The target is a ribonuclease P protein component from an Acholeplasmataceae bacterium.

Target sequence: MNRKYCLKKSKEIEKLIKARRSVGDHYYTVYYEFKEDALPQVAVSVSKKIKTAVAKNYEKRVIREILRPVLSLLAGTKVLVVAKQAAREIRFAEKKERLLKLIKRINKEKK

Starting nanobody, numbered sequentially along the chain: QVQLAESGGGLVQAGGSLRLSCAASGRTFSLTAMGWFRQAPGKERDFVAGIIVGNDATYYADSVKGRFTITRDNYKNTLYLQMDSLKPEDTAVYYCKGIDSWNFESDFGAVWGQGTLVTVSS

Predicted starting complex, target first:
Amino acid sequence: MNRKYCLKKSKEIEKLIKARRSVGDHYYTVYYEFKEDALPQVAVSVSKKIKTAVAKNYEKRVIREILRPVLSLLAGTKVLVVAKQAAREIRFAEKKERLLKLIKRINKEKK
Amino acid sequence: QVQLAESGGGLVQAGGSLRLSCAASGRTFSLTAMGWFRQAPGKERDFVAGIIVGNDATYYADSVKGRFTITRDNYKNTLYLQMDSLKPEDTAVYYCKGIDSWNFESDFGAVWGQGTLVTVSS
């Protein structure tokens, strides 16, 4: 990845976090911002406490697979989903339940 | 990376039609959404229409509903915008946007084409 491009994306993530709009539980935090265009925009990340590349990639893949069939729920929304260390301790079905509950809370705030 | 190239812009009289194309190339299988935006002189870039790749759900700005139709050919990785009943206020540079929101770089995945000019004369 081009270094200049990576710095640009880091600023976008920082801006989203600074907006202080988030929902979360013990396992996930979802930062979000509503926008005028309808395209869903999702970035995925993991806690710094998750150390290995294998663990990081697994947790990111899980988030992608959970959100893929329900992207319409994120229409008009930009989100950053962060998996916490505790997410590693629960099975896929519970990860799905927890994350979808958070996404539904975001939808309740849509106009 | 994903690259987008628009074509199909031009000069057309009010009431006429144009079809825009946006060819996607490169790592296209990771696209999750695509859409069209437009920028009139002196204005910000506005949303026109969008489509979610997985289920083909479509979205339109109120100003174009009933006149524009967004479609996608998954086989050719090409996005289309059929523009009917064109009005002078539709004059703008039209941009294709693609979203690759969950690649491992966590970059929100937005990519833009270079734009194609549509001019609608009265």

Every structure here, and every gain, loss or neutral effect, is a computational estimate rather than a measurement.

## Step 1: Gly35Asn and Phe108Glu

What happens when the starting nanobody receives Gly35Asn in CDR1 and Phe108Glu in CDR3?

Result: The variant ranks far worse and cannot be placed reliably on the target. Gly35 only grazes target Leu39, but Phe108 lies against the target's Glu12, Ile13, Leu16, Gln41, Ala43 and Lys78. A carboxylate probably suits this partly hydrophobic pocket poorly, though either substitution could be responsible.

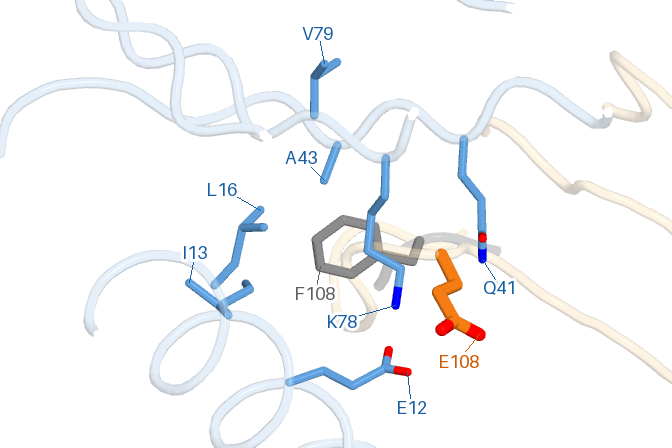
Phe108Glu near target Glu12, Ile13, Leu16 and Ala43, with the old side chain gray, the new one orange and target residues blue. These views use one predicted model apiece and draw its polar contacts as dashes; the text goes by what most predictions agree on, which may be fewer bonds.

## Step 2: Lys97Asn and Ser106Arg

How does the starting design respond to Lys97Asn and Ser106Arg, both in CDR3?

Result: The predicted effect is strongly negative, with no dependable binding arrangement. Lys97 rests against target Leu39, which the shorter asparagine may fail to reach. Ser106 has no consistent partner, so its contacts say little about the arginine.

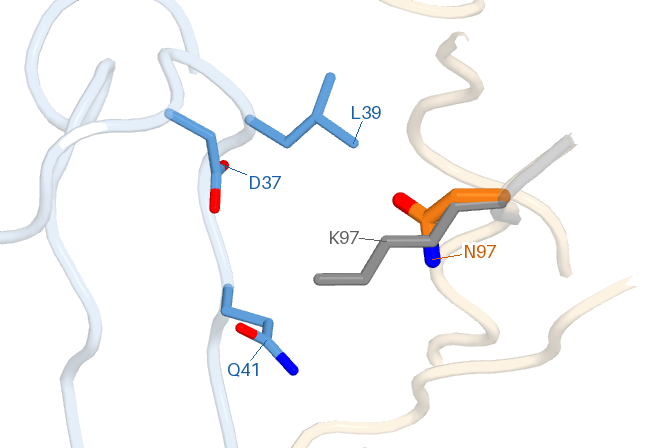
Lys97Asn beside target Asp37, Leu39 and Gln41.

## Step 3: Ile99Lys and Phe104Leu

What about another CDR3 pair, Ile99Lys and Phe104Leu?

Result: This ranks far worse, and the model settles on no clear complex. Ile99 sits against target Leu39 and Gln41, while Phe104 merely brushes target Lys60. Putting a charge against Leu39 is a plausible cause, although the pair does not isolate it.

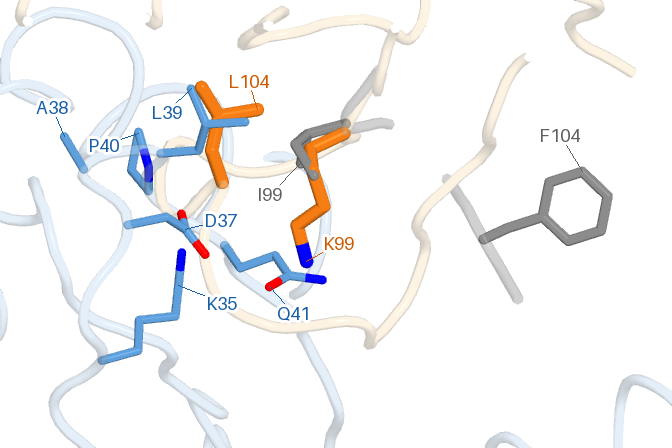
Ile99Lys and Phe104Leu with the target stretch from Asp37 to Gln41.

## Step 4: Asn55Asp

What does Asn55Asp do in CDR2?

Result: It is computed to be favorable, and this variant becomes the running best. Asn55 hardly meets target Ser72, whereas Asp55 forms a hydrogen bond with it, probably because a carboxylate is a stronger acceptor than an amide. Binder Ala33 also gains contact with target Leu39, while binder Lys97 comes near the similarly charged target Lys35.

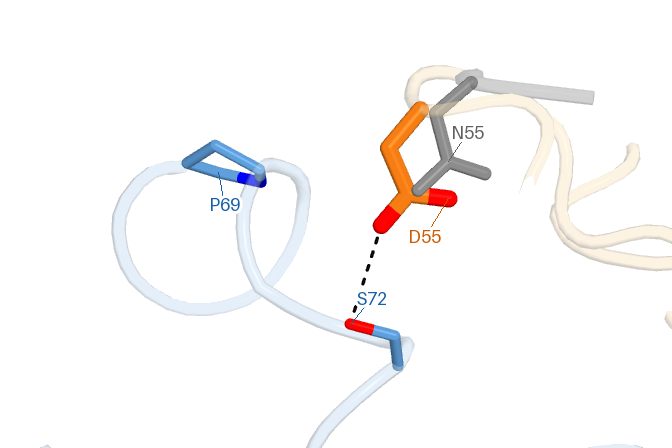
Asn55Asp next to target Pro69 and Ser72.

## Step 5: Ile52Phe

With Asp55 in place, how does Ile52Phe in CDR2 fare?

Result: It ranks worse. The ring keeps isoleucine's contacts with target Pro40, Leu71 and Ser72 and adds Ala75, but the nanobody shifts. Binder Phe104 gains target Val42 and Arg64, and binder Glu105 pairs with target Lys60. Meanwhile, binder Ala33 loses target Leu39 and Pro40, and binder Ile99 loses target Gln41. The extra bulk seems to disturb the central fit.

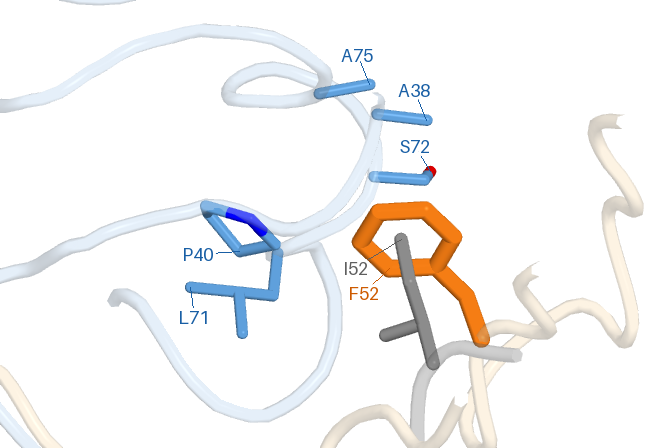
Ile52Phe among target Pro40, Leu71, Ser72 and Ala75.

## Step 6: Phe104Asp and Phe108His

What follows from Phe104Asp and Phe108His in CDR3?

Result: The pair is predicted to be harmful. Phe104 skims target Arg64, and Asp104 finds no lasting partner. His108 hydrogen-bonds to the backbone of target Val79, but gives up phenylalanine's contacts with target Glu12, Ile13 and Leu16 and its backbone hydrogen bond to Gln41. Binder Trp102 also leaves target Val42. The smaller, more polar ring may fill the pocket less well.

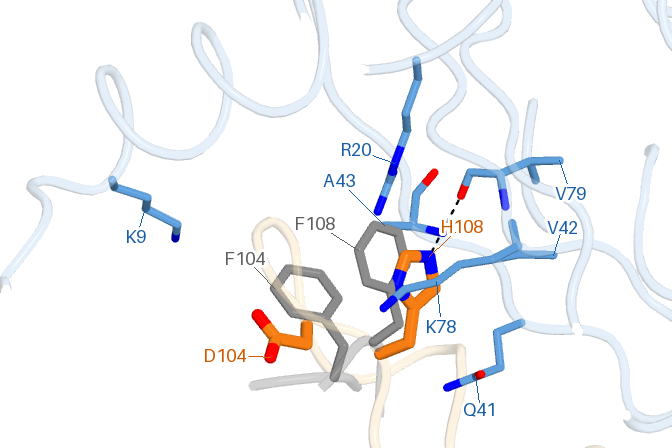
Phe108His and Phe104Asp, with target Gln41, Val42, Ala43, Lys78 and Val79.

## Step 7: Gly50Ile and Asp55Phe

How does CDR2 take Gly50Ile and Asp55Phe?

Result: The design ranks far worse, and its position on the target becomes uncertain. Phenylalanine cannot reproduce the hydrogen bond from Asp55 to target Ser72. Gly50 lies at the edge of target Leu39, where isoleucine may lack room. Either could account for the drop.

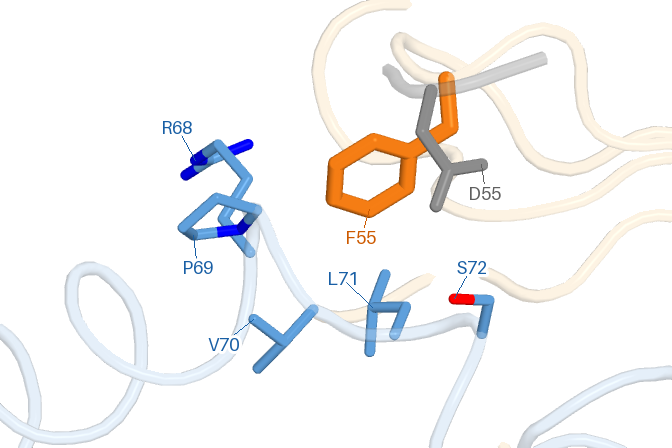
Asp55Phe beside the target stretch from Arg68 to Ser72.

## Step 8: Phe108Tyr

What does one added hydroxyl, Phe108Tyr in CDR3, change?

Result: The predicted effect is negative. Phe108 nestles among target residues including Ile13, Leu16, Ala43 and Val79, yet Tyr108 holds no consistent contact. This lone substitution suggests that the pocket has little tolerance for a polar tip on the ring.

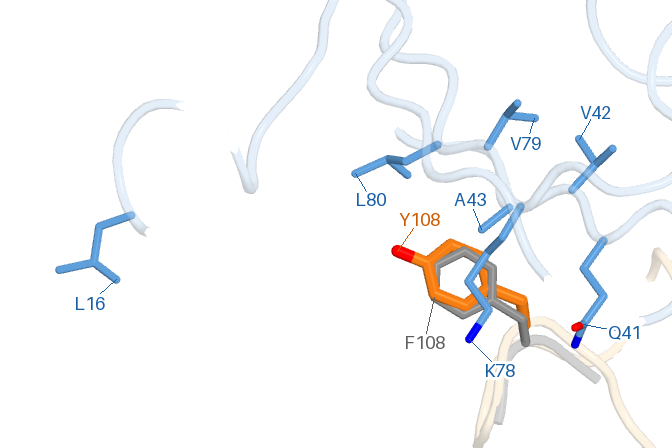
Phe108Tyr with target Leu16, Ala43, Val79 and Leu80.

## Step 9: Ile52Asp

What if CDR2 receives Ile52Asp?

Result: It is computed to be highly unfavorable, and no trustworthy complex emerges. Ile52 covers target Pro40, Leu71 and Ser72, a largely nonpolar patch. Aspartate would probably shed its surrounding water there with no opposite charge to compensate.

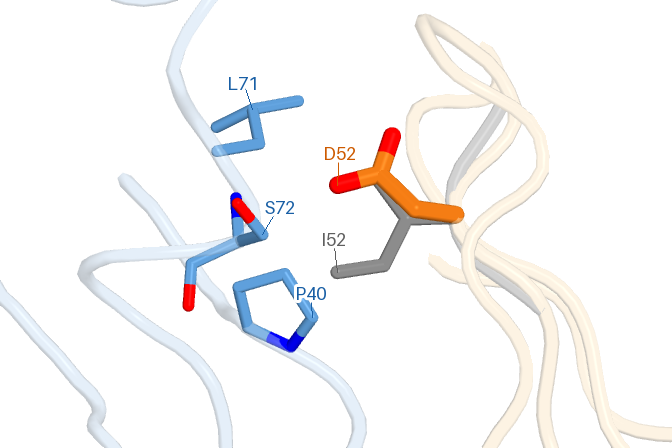
Ile52Asp facing target Pro40, Leu71 and Ser72.

## Step 10: Thr32Val and Gly50Trp

How do Thr32Val in CDR1 and Gly50Trp in CDR2 work together?

Result: They rank far worse, leaving the binding mode unresolved. Thr32 touches target Leu71, and valine is similar in shape. Replacing Gly50 with tryptophan beside target Leu39 is much more drastic, making crowding the likelier, though unproven, explanation.

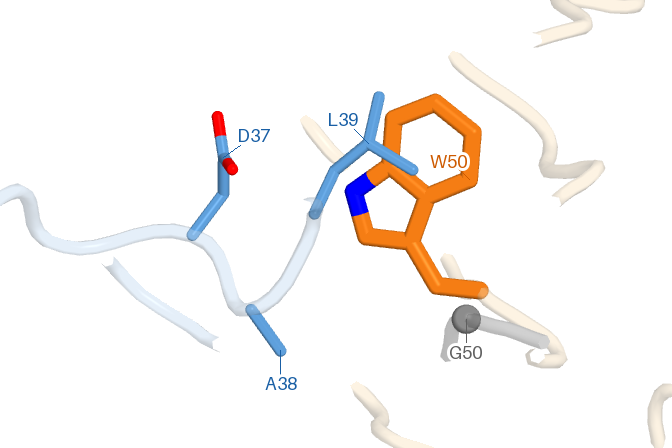
Gly50Trp near target Asp37, Ala38 and Leu39.

## Step 11: Phe104Glu

What is the effect of Phe104Glu in CDR3?

Result: It is predicted to be helpful, and the running best now carries Asp55 and Glu104. Where phenylalanine only skims target Arg64, glutamate lies along it and forms a salt bridge. Its extra length may explain why it reaches a partner that Asp104 misses in step 6. Binder Phe47 and Phe108 gain target Leu39 and Leu80 respectively, while binder Ile52 loses target Ser72 and binder Lys97 loses target Leu39.

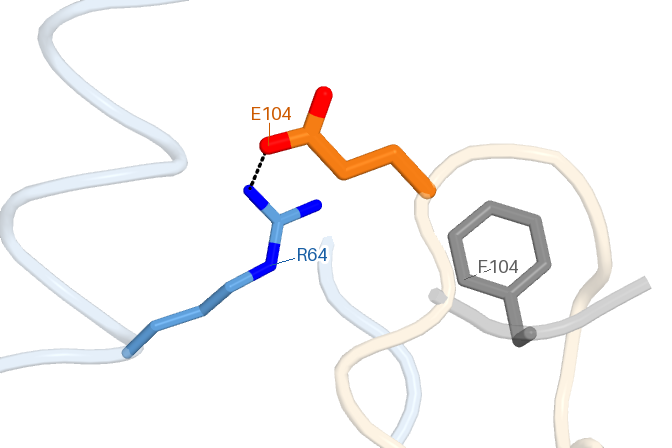
Phe104Glu alongside target Arg64.

## Step 12: Ser101Ala and Phe108Trp

Where do Ser101Ala and Phe108Trp, both in CDR3, leave the design?

Result: It ranks worse. Alanine lacks the hydroxyl with which Ser101 hydrogen-bonds to the backbone of target Val42, and it scarcely reaches that residue. Trp108 adds a hydrogen bond to target Glu12 but loses Ile13 and Leu80, and binder Asp107 also leaves target Ile13. Both substitutions may contribute.

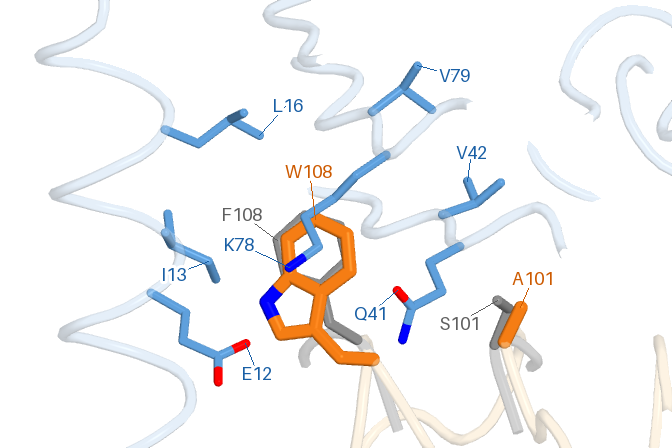
Phe108Trp and Ser101Ala, with target Glu12, Ile13, Leu16 and Val42.

## Step 13: Met34Ile and Ser101Val

What comes of Met34Ile in CDR1 with Ser101Val in CDR3?

Result: The predicted effect is strongly negative. Binder position 34 has only a marginal contact with target Leu39 either way. Val101 loses serine's hydrogen bond and just grazes target Pro40, Gln41 and Val42. Binder Ile99 also loses target Gln41, and binder Phe108 loses target Leu16 and Val79, suggesting that CDR3 sits less snugly.

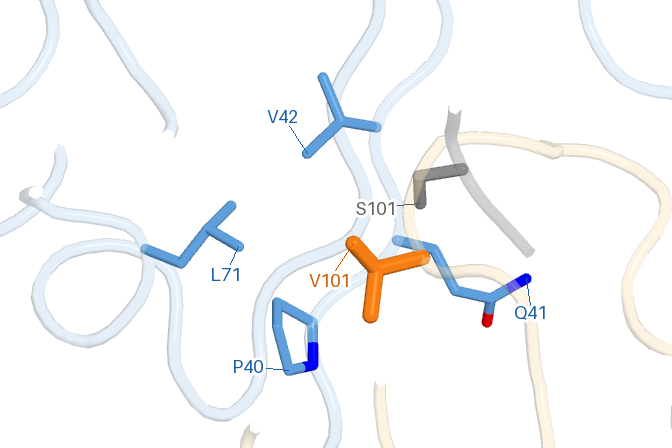
Ser101Val near target Pro40, Gln41, Val42 and Leu71.

## Step 14: Ala57Arg and Ile99Pro

How do Ala57Arg in CDR2 and Ile99Pro in CDR3 fare?

Result: The variant ranks far worse, with no convincing placement. Ala57 is only loosely near target Ser72, whereas Ile99 leans on target Leu39 and Gln41. Proline might disrupt that fit by constraining the backbone, but the bulky arginine could also be at fault.

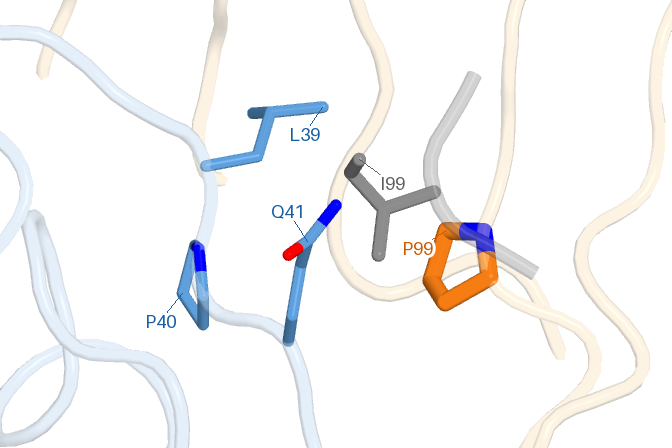
Ile99Pro beside target Leu39, Pro40 and Gln41.

## Step 15: Ile52Phe with Glu104 present

What does Ile52Phe in CDR2 do now that the running best has Glu104?

Result: It is computed to be highly unfavorable. Isoleucine fits against target Pro40 and Leu71, but the phenylalanine variant yields no reliable complex. As in step 5, the ring appears too large for this spot, although the contacts do not explain the steeper drop.

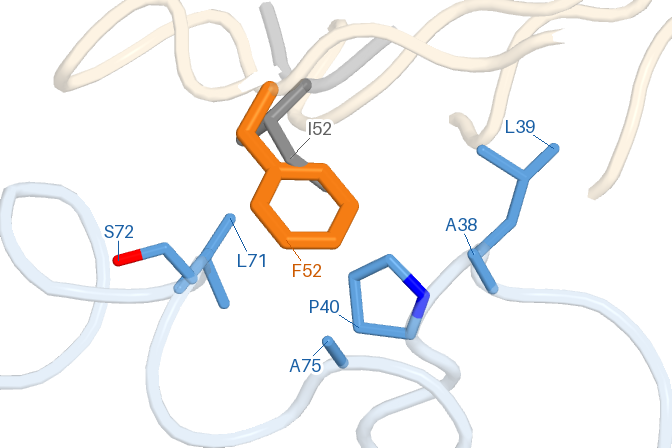
Ile52Phe with target Pro40, Leu71, Ser72 and Ala75.

## Step 16: Thr32Lys and Tyr59His

What happens with Thr32Lys in CDR1 and Tyr59His in CDR2?

Result: The pair ranks far worse. Lys32 keeps threonine's contact with target Leu71 but brings a positive charge near target Arg68, which probably repels it. His59 retains tyrosine's contact with target Ala38 and loses Ala75. Farther away, binder Phe108 loses target Leu80 and its backbone hydrogen bond to target Gln41.

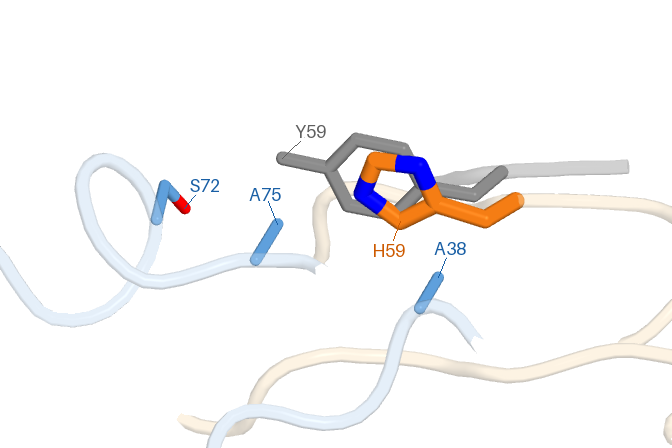
Tyr59His near target Ala38, Ser72 and Ala75.

## Step 17: Gly35Met and Ile52Ser

How does the running best respond to Gly35Met in CDR1 and Ile52Ser in CDR2?

Result: The change is predicted to be very harmful, and the complex is poorly defined. Serine offers little to replace isoleucine's hydrophobic contact with target Pro40 and Leu71. Methionine also adds bulk where Gly35 just reaches target Leu39, so the two effects cannot be separated.

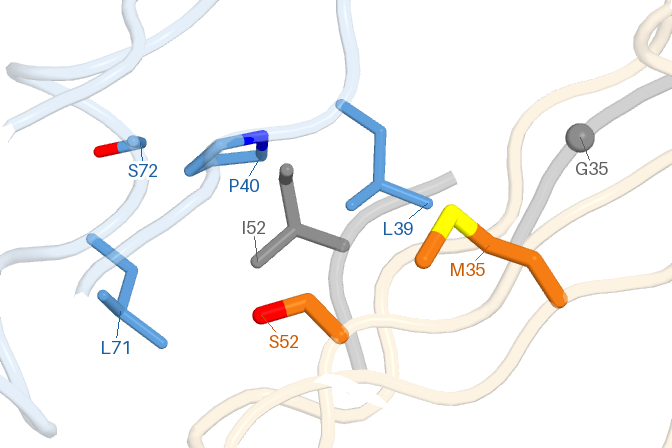
Ile52Ser and Gly35Met with target Leu39, Pro40, Leu71 and Ser72.

## Step 18: Gly35Leu and Ile51Ser

What about Gly35Leu in CDR1 with Ile51Ser in CDR2?

Result: This ranks far worse, without a credible docked arrangement. Both original residues make only glancing contact with target Leu39, which explains little. Leucine may crowd the interface, or serine may weaken the nanobody's core, where this isoleucine usually points.

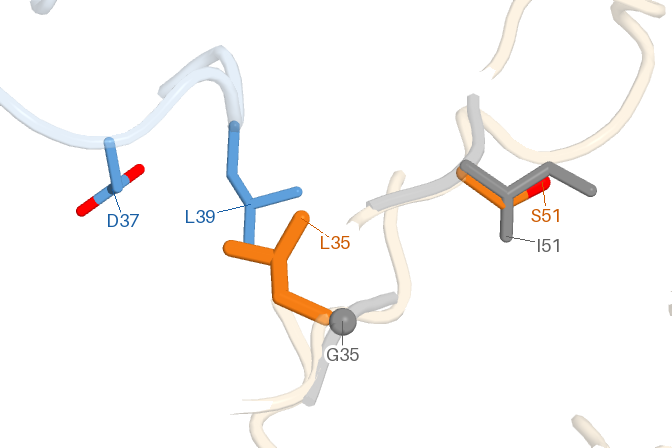
Gly35Leu and Ile51Ser near target Asp37 and Leu39.

## Step 19: Thr32Phe and Ser101Pro

What do Thr32Phe in CDR1 and Ser101Pro in CDR3 bring?

Result: The predicted effect is positive, and both substitutions join the running best. Thr32 meets only target Leu71, while Phe32 also spreads across Val42, Arg64 and Arg68. Pro101 gives up serine's hydrogen bond to target Val42, but stays against that residue, reaches Arg64 and hydrogen-bonds to it through its own backbone.

Binder Glu104 gains a salt bridge to target Lys60, though binder Trp102 loses target Val42 and Leu71. Broader packing and a stiffer loop may both help, but neither substitution is tested alone.

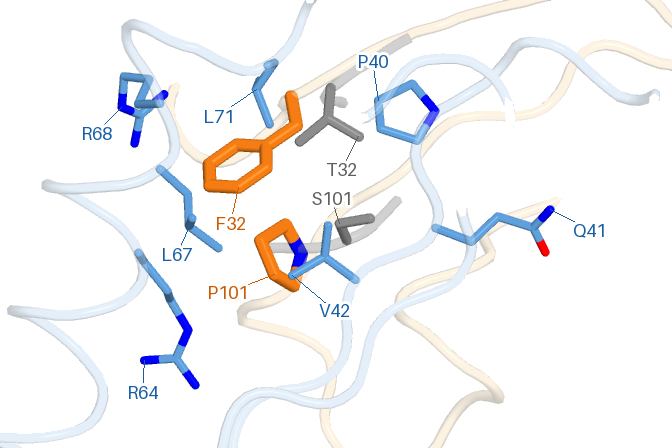
Thr32Phe and Ser101Pro among target Val42, Arg64, Arg68 and Leu71.

## What this target wants

The overall best design carries Thr32Phe, Asn55Asp, Ser101Pro and Phe104Glu. It ranks far better than the start, with a confidently predicted interface.

Final sequence: QVQLAESGGGLVQAGGSLRLSCAASGRTFSLFAMGWFRQAPGKERDFVAGIIVGDDATYYADSVKGRFTITRDNYKNTLYLQMDSLKPEDTAVYYCKGIDPWNEESDFGAVWGQGTLVTVSS

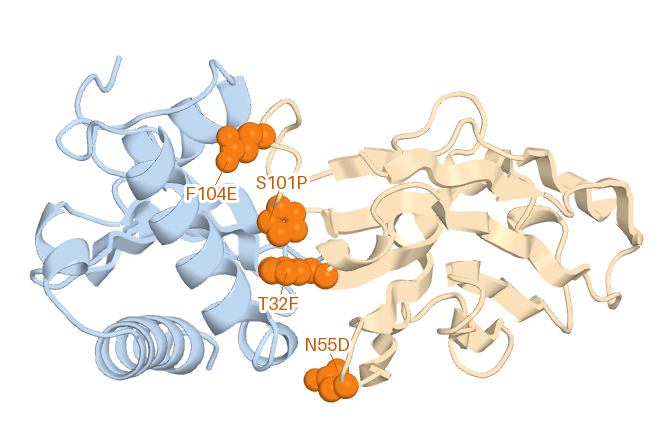
The final complex, with the target pale blue, the binder pale orange and the substituted side chains as orange spheres.

The predictions favor a hydrophobic center. Binder Phe108 fills the pocket around target Ile13, Leu16, Ala43 and Val79, and every variant that replaces it ranks lower. Binder Ile52 suits target Pro40 and Leu71, while binder Ile99 covers target Leu39 to Gln41. Binder Phe37, Phe47 and Tyr59 lend aromatic support around target Asp37 to Leu39. Together, binder Phe32 and Pro101 extend the packing across target Val42 and Arg64.

Around that center, the predictions favor well-matched polar partners: binder Asp55 with target Ser72, binder Glu104 with target Lys60 and Arg64, and binder Lys97 with target Asp37.

They disfavor polar groups at binder position 108 and either a ring or a charge at 52. On the weaker evidence of paired substitutions, they also argue against enlarging binder Gly35 or Gly50, replacing binder Ile99, or placing a positive charge near target Arg68.